A minibinder for a putative quinol monooxygenase from Litorimonas

The binder covers a helical stretch of the target and a neighbouring strand, a surface that mixes charged and polar side chains with greasy methionine and leucine. The target is a putative quinol monooxygenase from Litorimonas, possibly one domain of it, and the 65-residue binder meets it with its first and third helices. All structures and outcomes here are computed, and none has been tested by experiment.

Target: MFMIIGQMTMAKEAMGSYAEDVQSLINDVVKEDGCEYYSLTVQDEEAGLISVTEIWSDEDALNVHLKQPWVQAFNEKYMSHLKSHSLKIYDGDYVRDF

Starting binder: SEPEELKARADELIEKGLESDDDDEVEELFESLAEQYKDSPGFVLFIKSQYAYFKTMKKKKKKKQ

Structure prediction before any mutation:
């Protein structure tokens, strides 16, 4: 499984619209083939800090997702507001529930 | 807009790269594009995502051949 884990920092003035748009985005992403988990969460609104956790069945599913027109439109809207990112990709498997 | 222009440029590079046998040239073009936007982290992240998509599509094309 292809896991994207990390953080992004968003410009503070964009945080309100970002949080609203993320809720709509998640509703569609969870329906995509190969989406196992998808979360973009406001960790610290004042700092503009976003926690990112995504799990895809494979890299192809992730890259098909990234080419979806409505995903690209979302990224186009917010790319100029992103101040920093630290995202890592891990390849691993489910082991067990806690 | 600059995001729309970047998307169009990335799409052009992907299309060119899928038609070309020179994968190193395409990688250099994507690296040059990322360097152009190095002070804009969101633009860099987008460029990297498009290069990753290109690599995936290129692998699929080579398997068909």
């Amino acid at each position: 499984m292809f896991m994207i884990i990390g953080q992004m920092t968003m410009a503070k003035e964009a945080m309100g619209s970002y949080a609203e748009d993320v809720q709509s985005l998640i509703n569609d992403v969870v329906k995509e083939d190969g989406c196992e988990y998808y979360s973009l969460t406001v960790q610290d609104e004042e700092a503009g800090l976003i926690s990112v956790t995504e799990i895809w069945s494979d890299e192809d599913a992730l890259n098909v997702h990234l080419k979806q027109p409505w995903v690209q439109a979302f990224n186009e809207k917010y790319m100029s507001h992103l101040k920093s990112h630290s995202l890592k990709i891990y390849d691993g498997d489910y082991v067990r529930d806690f | 807009s600059e995001p729309e222009e970047l998307k169009a440029r990335a799409d052009e590079l992907i299309e060119k790269g899928l038609e070309s046998d020179d994968d190193d040239e395409v990688e250099e073009l994507f690296e040059s594009l990322a360097e152009q936007y190095k002070d804009s982290p969101g633009f860099v992240l987008f460029i990297k995502s498009q290069y990753a998509y290109f690599k995936t599509m290129k692998k699929k094309k080579k398997k068909k051949q």

Mutations are always in the binder. Each design is made from, and compared with, the best so far, called the incumbent.

If I introduce Asp11Trp + Tyr53Gln + Thr56Arg, does predicted binding go down? Yes, sharply. Originally, Asp11 forms a salt bridge with target Lys67, Tyr53 rests against target Asn63 and Lys67, and Thr56 hydrogen-bonds to that asparagine. The variant has no reliable placement, perhaps because tryptophan cannot pair with a charge and glutamine lacks tyrosine's broad ring.

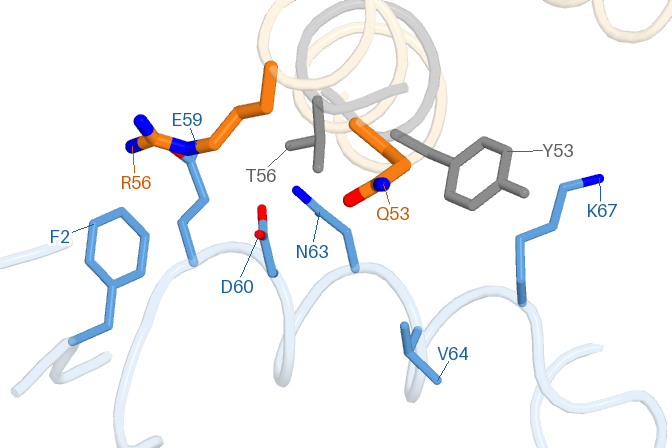
Thr56Arg and Tyr53Gln, overlaid on the earlier pose near target Asp60, Asn63 and Lys67, with old side chains gray, new ones orange and target residues blue. Dashes in these pictures mark polar contacts in a single prediction; the text counts only contacts that most of the models share.

Is Glu4Asp + Pro41Arg + Thr56Ile a help or a hindrance? A major predicted hindrance, leaving the binding position uncertain. Pro41 normally sits against Lys83 and Ser84 on the target's strand, where arginine could meet a like charge. Isoleucine also removes Thr56's hydrogen-bonding hydroxyl, while Asp4 stays negative.

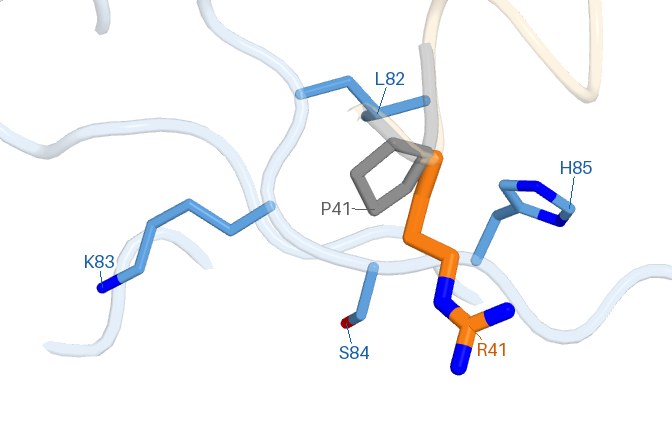
Pro41Arg, overlaid on the earlier pose beside target Lys83, Ser84 and His85.

Is Glu4Lys + Leu45Ala + Tyr53Lys harmful or helpful? Very harmful, the prediction says, and no clear complex emerges. Lysine could relieve the repulsion between Glu4 and target Glu76. But alanine shortens Leu45, which nestles against target Leu82, His85 and Leu87, and Lys53 may repel target Lys67.

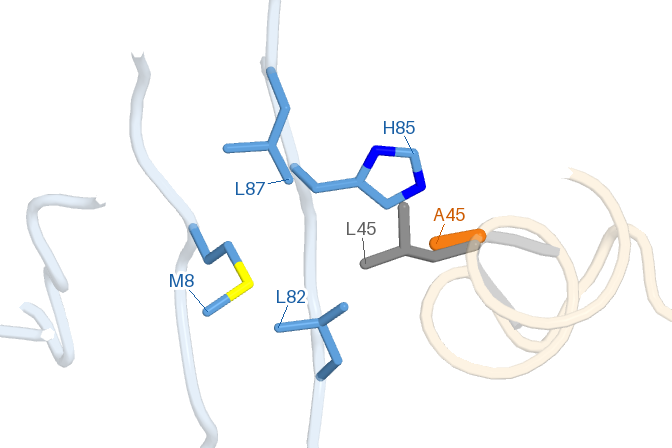
Leu45Ala, overlaid on the earlier pose near target Leu82, His85 and Leu87.

Does Pro3Thr + Pro41Ala lower predicted binding? Yes, it drops, and the placement becomes doubtful. Pro3 ordinarily touches target Glu76 and Met79, while Pro41's backbone hydrogen-bonds to target His85. Proline offers both a nonpolar ring and a stiff backbone, and either could be missed.

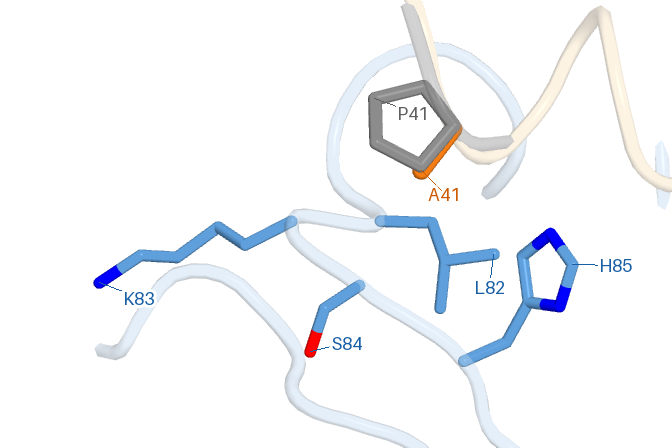
Pro41Ala beside target Lys83, Ser84 and His85.

What is the verdict on Glu4Arg + Phe43Trp? A serious hindrance in the prediction, with no dependable docking. Arginine should suit target Glu76, so one suspicion is that tryptophan is too bulky for Phe43's place against target Met79 and Ser80.

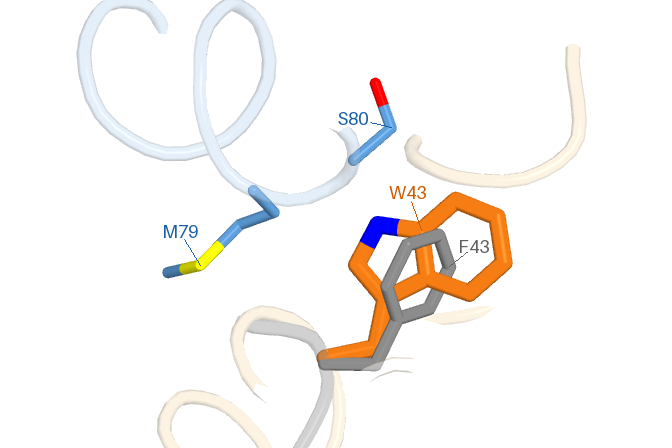
Phe43Trp beside target Met79 and Ser80.

Does Lys7His + Leu45Gln harm or help? It is predicted to do great harm, leaving the complex unresolved. Histidine lacks the reach of Lys7, which lies along target Gln72 and Glu76. Glutamine puts a polar amide where Leu45 meets the target's leucines, plausibly a poor match.

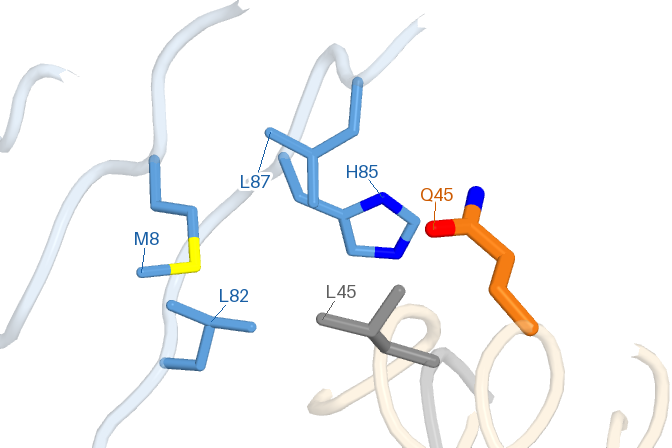
Leu45Gln, overlaid on the earlier pose near target Leu82, His85 and Leu87.

With Pro3His + Leu6Ile, does binding fall? Yes, predicted binding falls steeply, and no trustworthy arrangement remains. Leu6 only grazes target Met79, whereas Pro3 sits against it, so losing the proline may matter more.

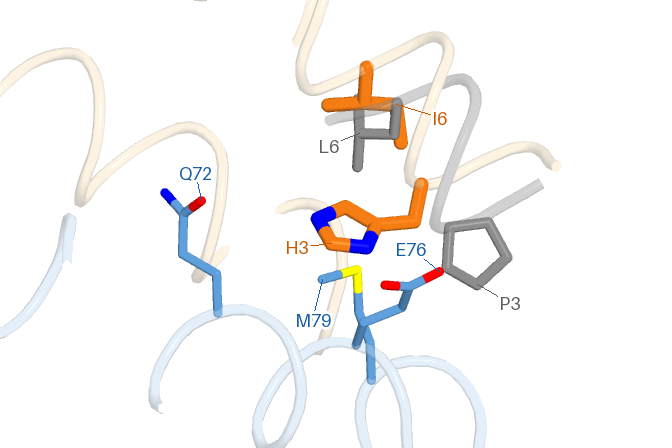
Pro3His and Leu6Ile near target Gln72, Glu76 and Met79.

Would Ser40Lys + Gln50Asn help or hinder? A large help, as modelled, and this becomes the incumbent. Loop position 40 has no lasting target contact before or after. The shorter Asn50 gives up a hydrogen bond to target Gln72, while binder Phe46 gains contact with that glutamine and Thr56 hydrogen-bonds to target Asp60. The helix may seat better, though neither mutation can be credited alone.

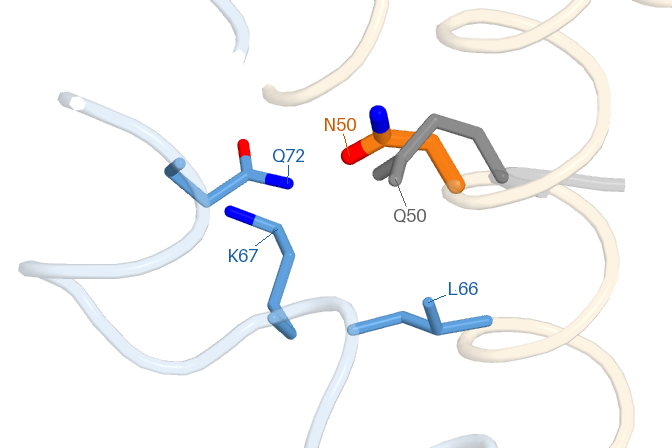
Gln50Asn near target Leu66, Lys67 and Gln72.

Is Pro3Glu + Ile14Arg helpful or harmful? Strongly harmful by prediction, with the binder's position left in doubt. Both may introduce repulsion: Pro3 lies against target Glu76, and Ile14 brushes target Lys67.

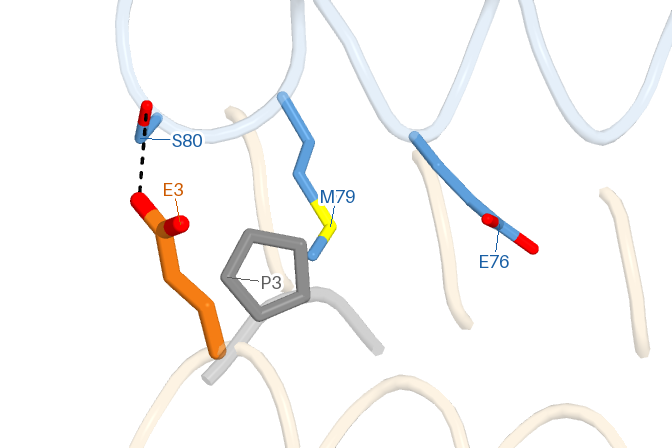
Pro3Glu near target Glu76, Met79 and Ser80.

If I make Asp11Ser + Phe43Leu + Ala52Pro, does predicted binding go down? Yes, a long way. Ser11 loses the salt bridge to target Lys67, and Leu43 keeps target Met79 but not Ser80. Pro52 loses the backbone hydrogen bond to target Asn63 and may distort its helix. The binder shifts, pulling Pro3 off the target.

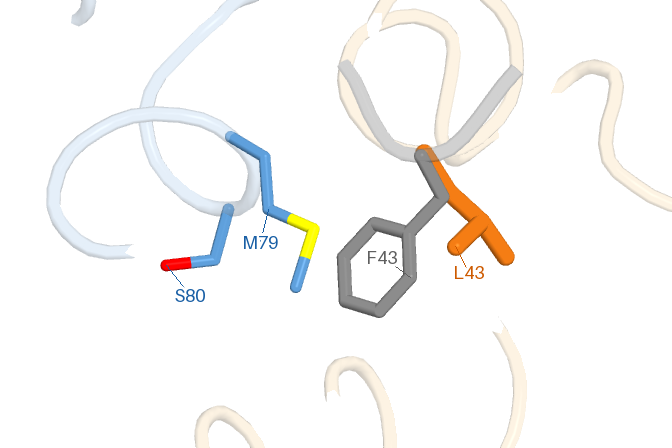
Phe43Leu beside target Met79 and Ser80.

What about Phe43Tyr + Ala52Glu: help or hindrance? A large predicted hindrance. Tyr43 retains phenylalanine's contacts with target Met79 and Ser80. Glu52, however, trades the backbone hydrogen bond to target Asn63 for a position near the like-charged target Glu59, making it the likelier cause.

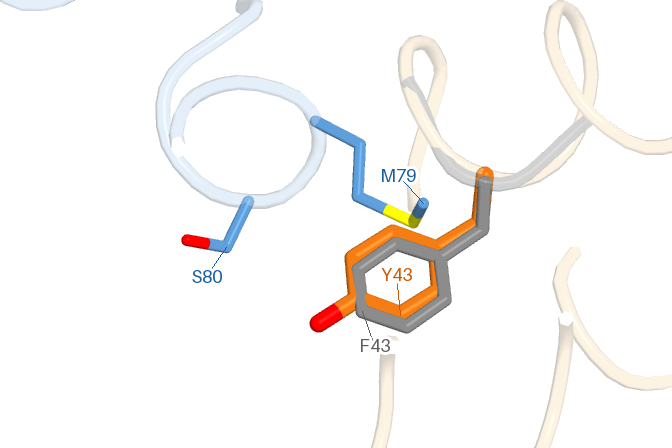
Phe43Tyr beside target Met79 and Ser80.

Is Pro41Gln + Phe43Glu + Lys60Tyr harmful or helpful? Very harmful, according to the model. Gln41 touches more of the target but drops the backbone hydrogen bond to its His85, which binder Leu45 also leaves. Tyr60 leans on target Asp60 without a complementary charge, and Glu43 puts an acid against greasy target Met79, probably at a cost.

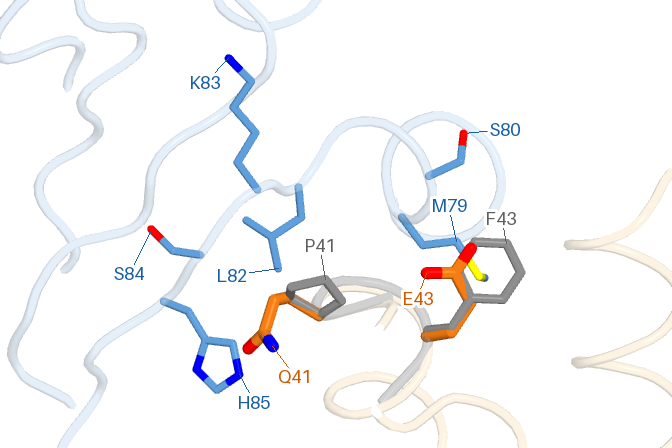
Pro41Gln and Phe43Glu near target Met79, Ser80, Lys83 and His85.

Does Pro3Ile + Pro41Glu reduce predicted binding? Yes, greatly. Ile3 keeps proline's partners, target Glu76 and Met79, and Glu41 hydrogen-bonds to target His85. Binder Phe46 leaves target Gln72, but new polar contacts form elsewhere, so the contacts do not readily explain the loss.

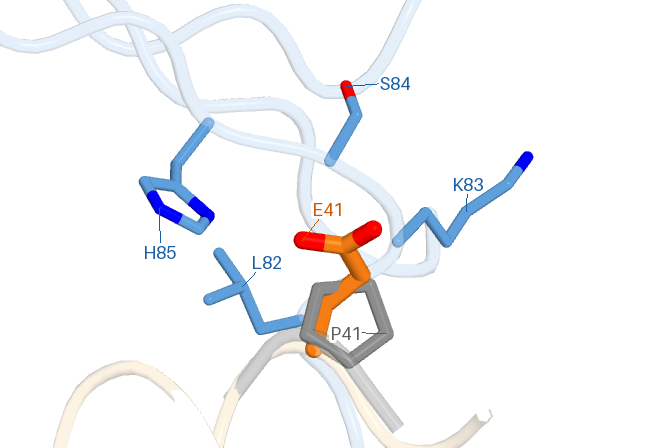
Pro41Glu beside target Leu82, Lys83, Ser84 and His85.

How does Pro41Phe + Tyr53Lys fare: help or hindrance? A severe hindrance, computationally. Phe41 reaches target Met8, Leu82 and Leu87, but the binder moves. Lys53 hardly meets the target, where tyrosine lay against its Val64 and Lys67. The new hydrophobic contacts apparently cannot make up for that.

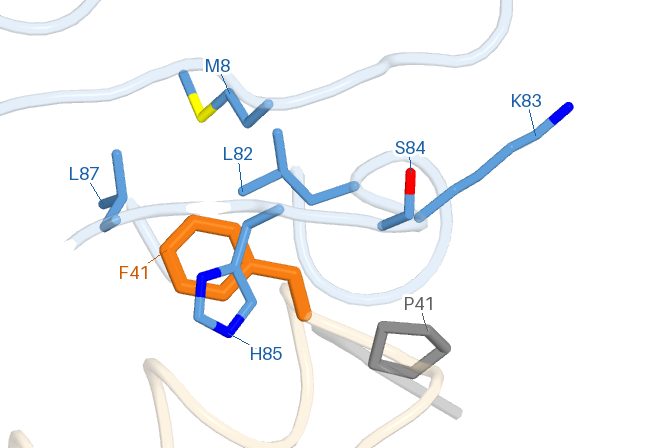
Pro41Phe near target Met8, Leu82, His85 and Leu87.

Is Lys16Glu + Phe43His harmful or helpful? Helpful, the prediction suggests, and it takes over as incumbent. Position 16 stays off the interface. His43 keeps target Met79 and Ser80, and binder Lys7 gains contact with target Glu76. A small polar ring may suit this partly polar spot, although the charge reversal at 16 could also contribute.

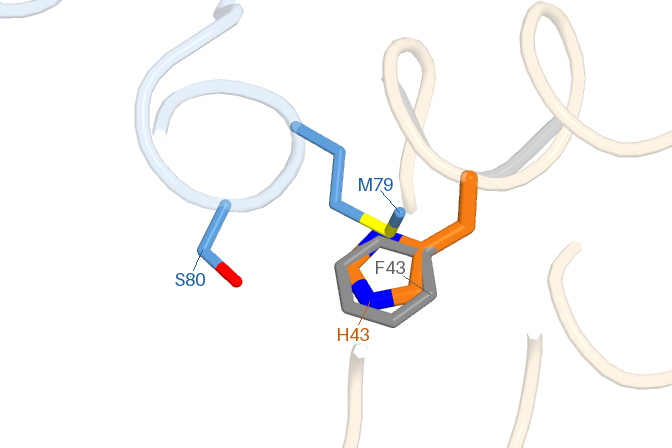
Phe43His beside target Met79 and Ser80.

If I introduce Glu4Ala + Ser49Gly + Lys64Ala, does predicted binding go down? No, it goes up, giving a new incumbent. Ala4 removes the negative charge beside target Glu76, a plausible source of the gain. Gly49 only skims target Leu66, which serine rested on, and position 64 remains out of contact. Binder Leu6 settles against target Met79, while Lys7 leaves target Glu76.

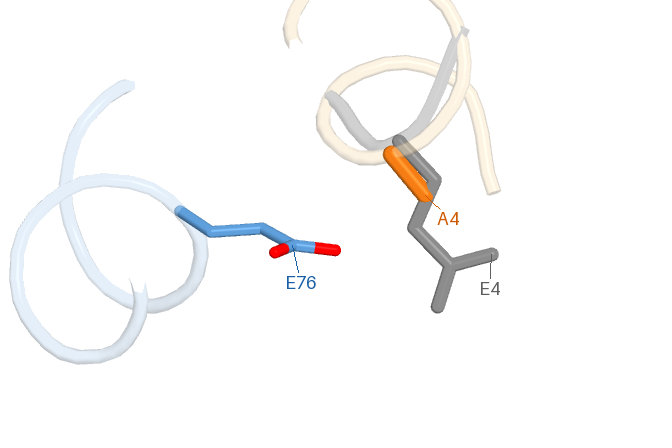
Glu4Ala beside target Glu76.

What is the verdict on Glu2Lys + Ile14Leu + Phe46Tyr? A considerable predicted hindrance. Lys2 loses a faint contact with target Ser80, and Leu14 loosens the contact with target Lys67. Tyr46 hydrogen-bonds to target Gln72 but loses target Asn75, and binder Ala52's hydrogen bond to target Asn63 disappears. The added hydroxyl may disturb a close fit.

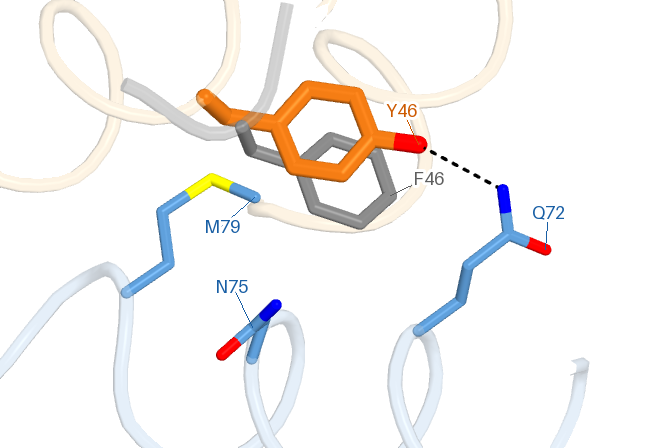
Phe46Tyr near target Gln72, Asn75 and Met79.

Does Pro3Met + Phe46Thr harm or help? It does heavy harm in the prediction, and no convincing complex forms. Both original residues touch target Met79, and threonine is probably too small to span target Gln72, Asn75 and Met79 as Phe46 does.

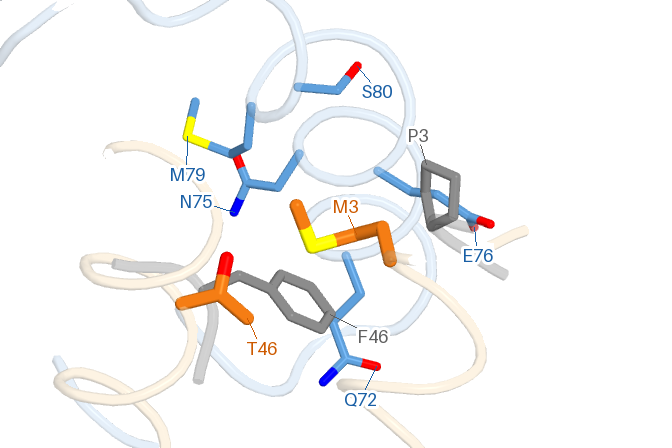
Pro3Met and Phe46Thr near target Gln72, Asn75, Glu76 and Met79.

The best design overall carries Glu4Ala + Lys16Glu + Ser40Lys + Phe43His + Ser49Gly + Gln50Asn + Lys64Ala. It is predicted to bind far better than the start, with a confidently modelled interface.

Final binder: SEPAELKARADELIEEGLESDDDDEVEELFESLAEQYKDKPGHVLFIKGNYAYFKTMKKKKKKAQ

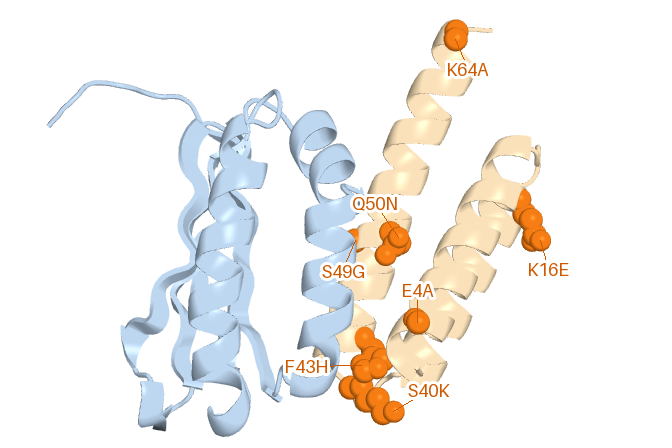
The final complex, with the target pale blue, the binder pale orange and side chains that differ from the start as orange spheres.

So what does this target want? The predictions favor surrounding its Met79 with the binder's Pro3, Leu6, His43 and Phe46, and covering its strand with Pro41 and a hydrophobic Leu45. Around target Lys67 they favor an acid at binder position 11, isoleucine at 14 and an aromatic ring at 53. The binder's Ala52 backbone and Thr56 supply hydrogen bonds to target Asn63, while its Thr56 and Lys59 engage target Asp60. Small, neutral side chains appear to suit binder positions 4, 49 and 50.

The predictions discourage replacing the binder's prolines at 3 and 41, shrinking its Leu45 or Phe46, and placing acids near target Glu59 or Glu76. Since every design changes several residues together, each single-position preference remains an inference.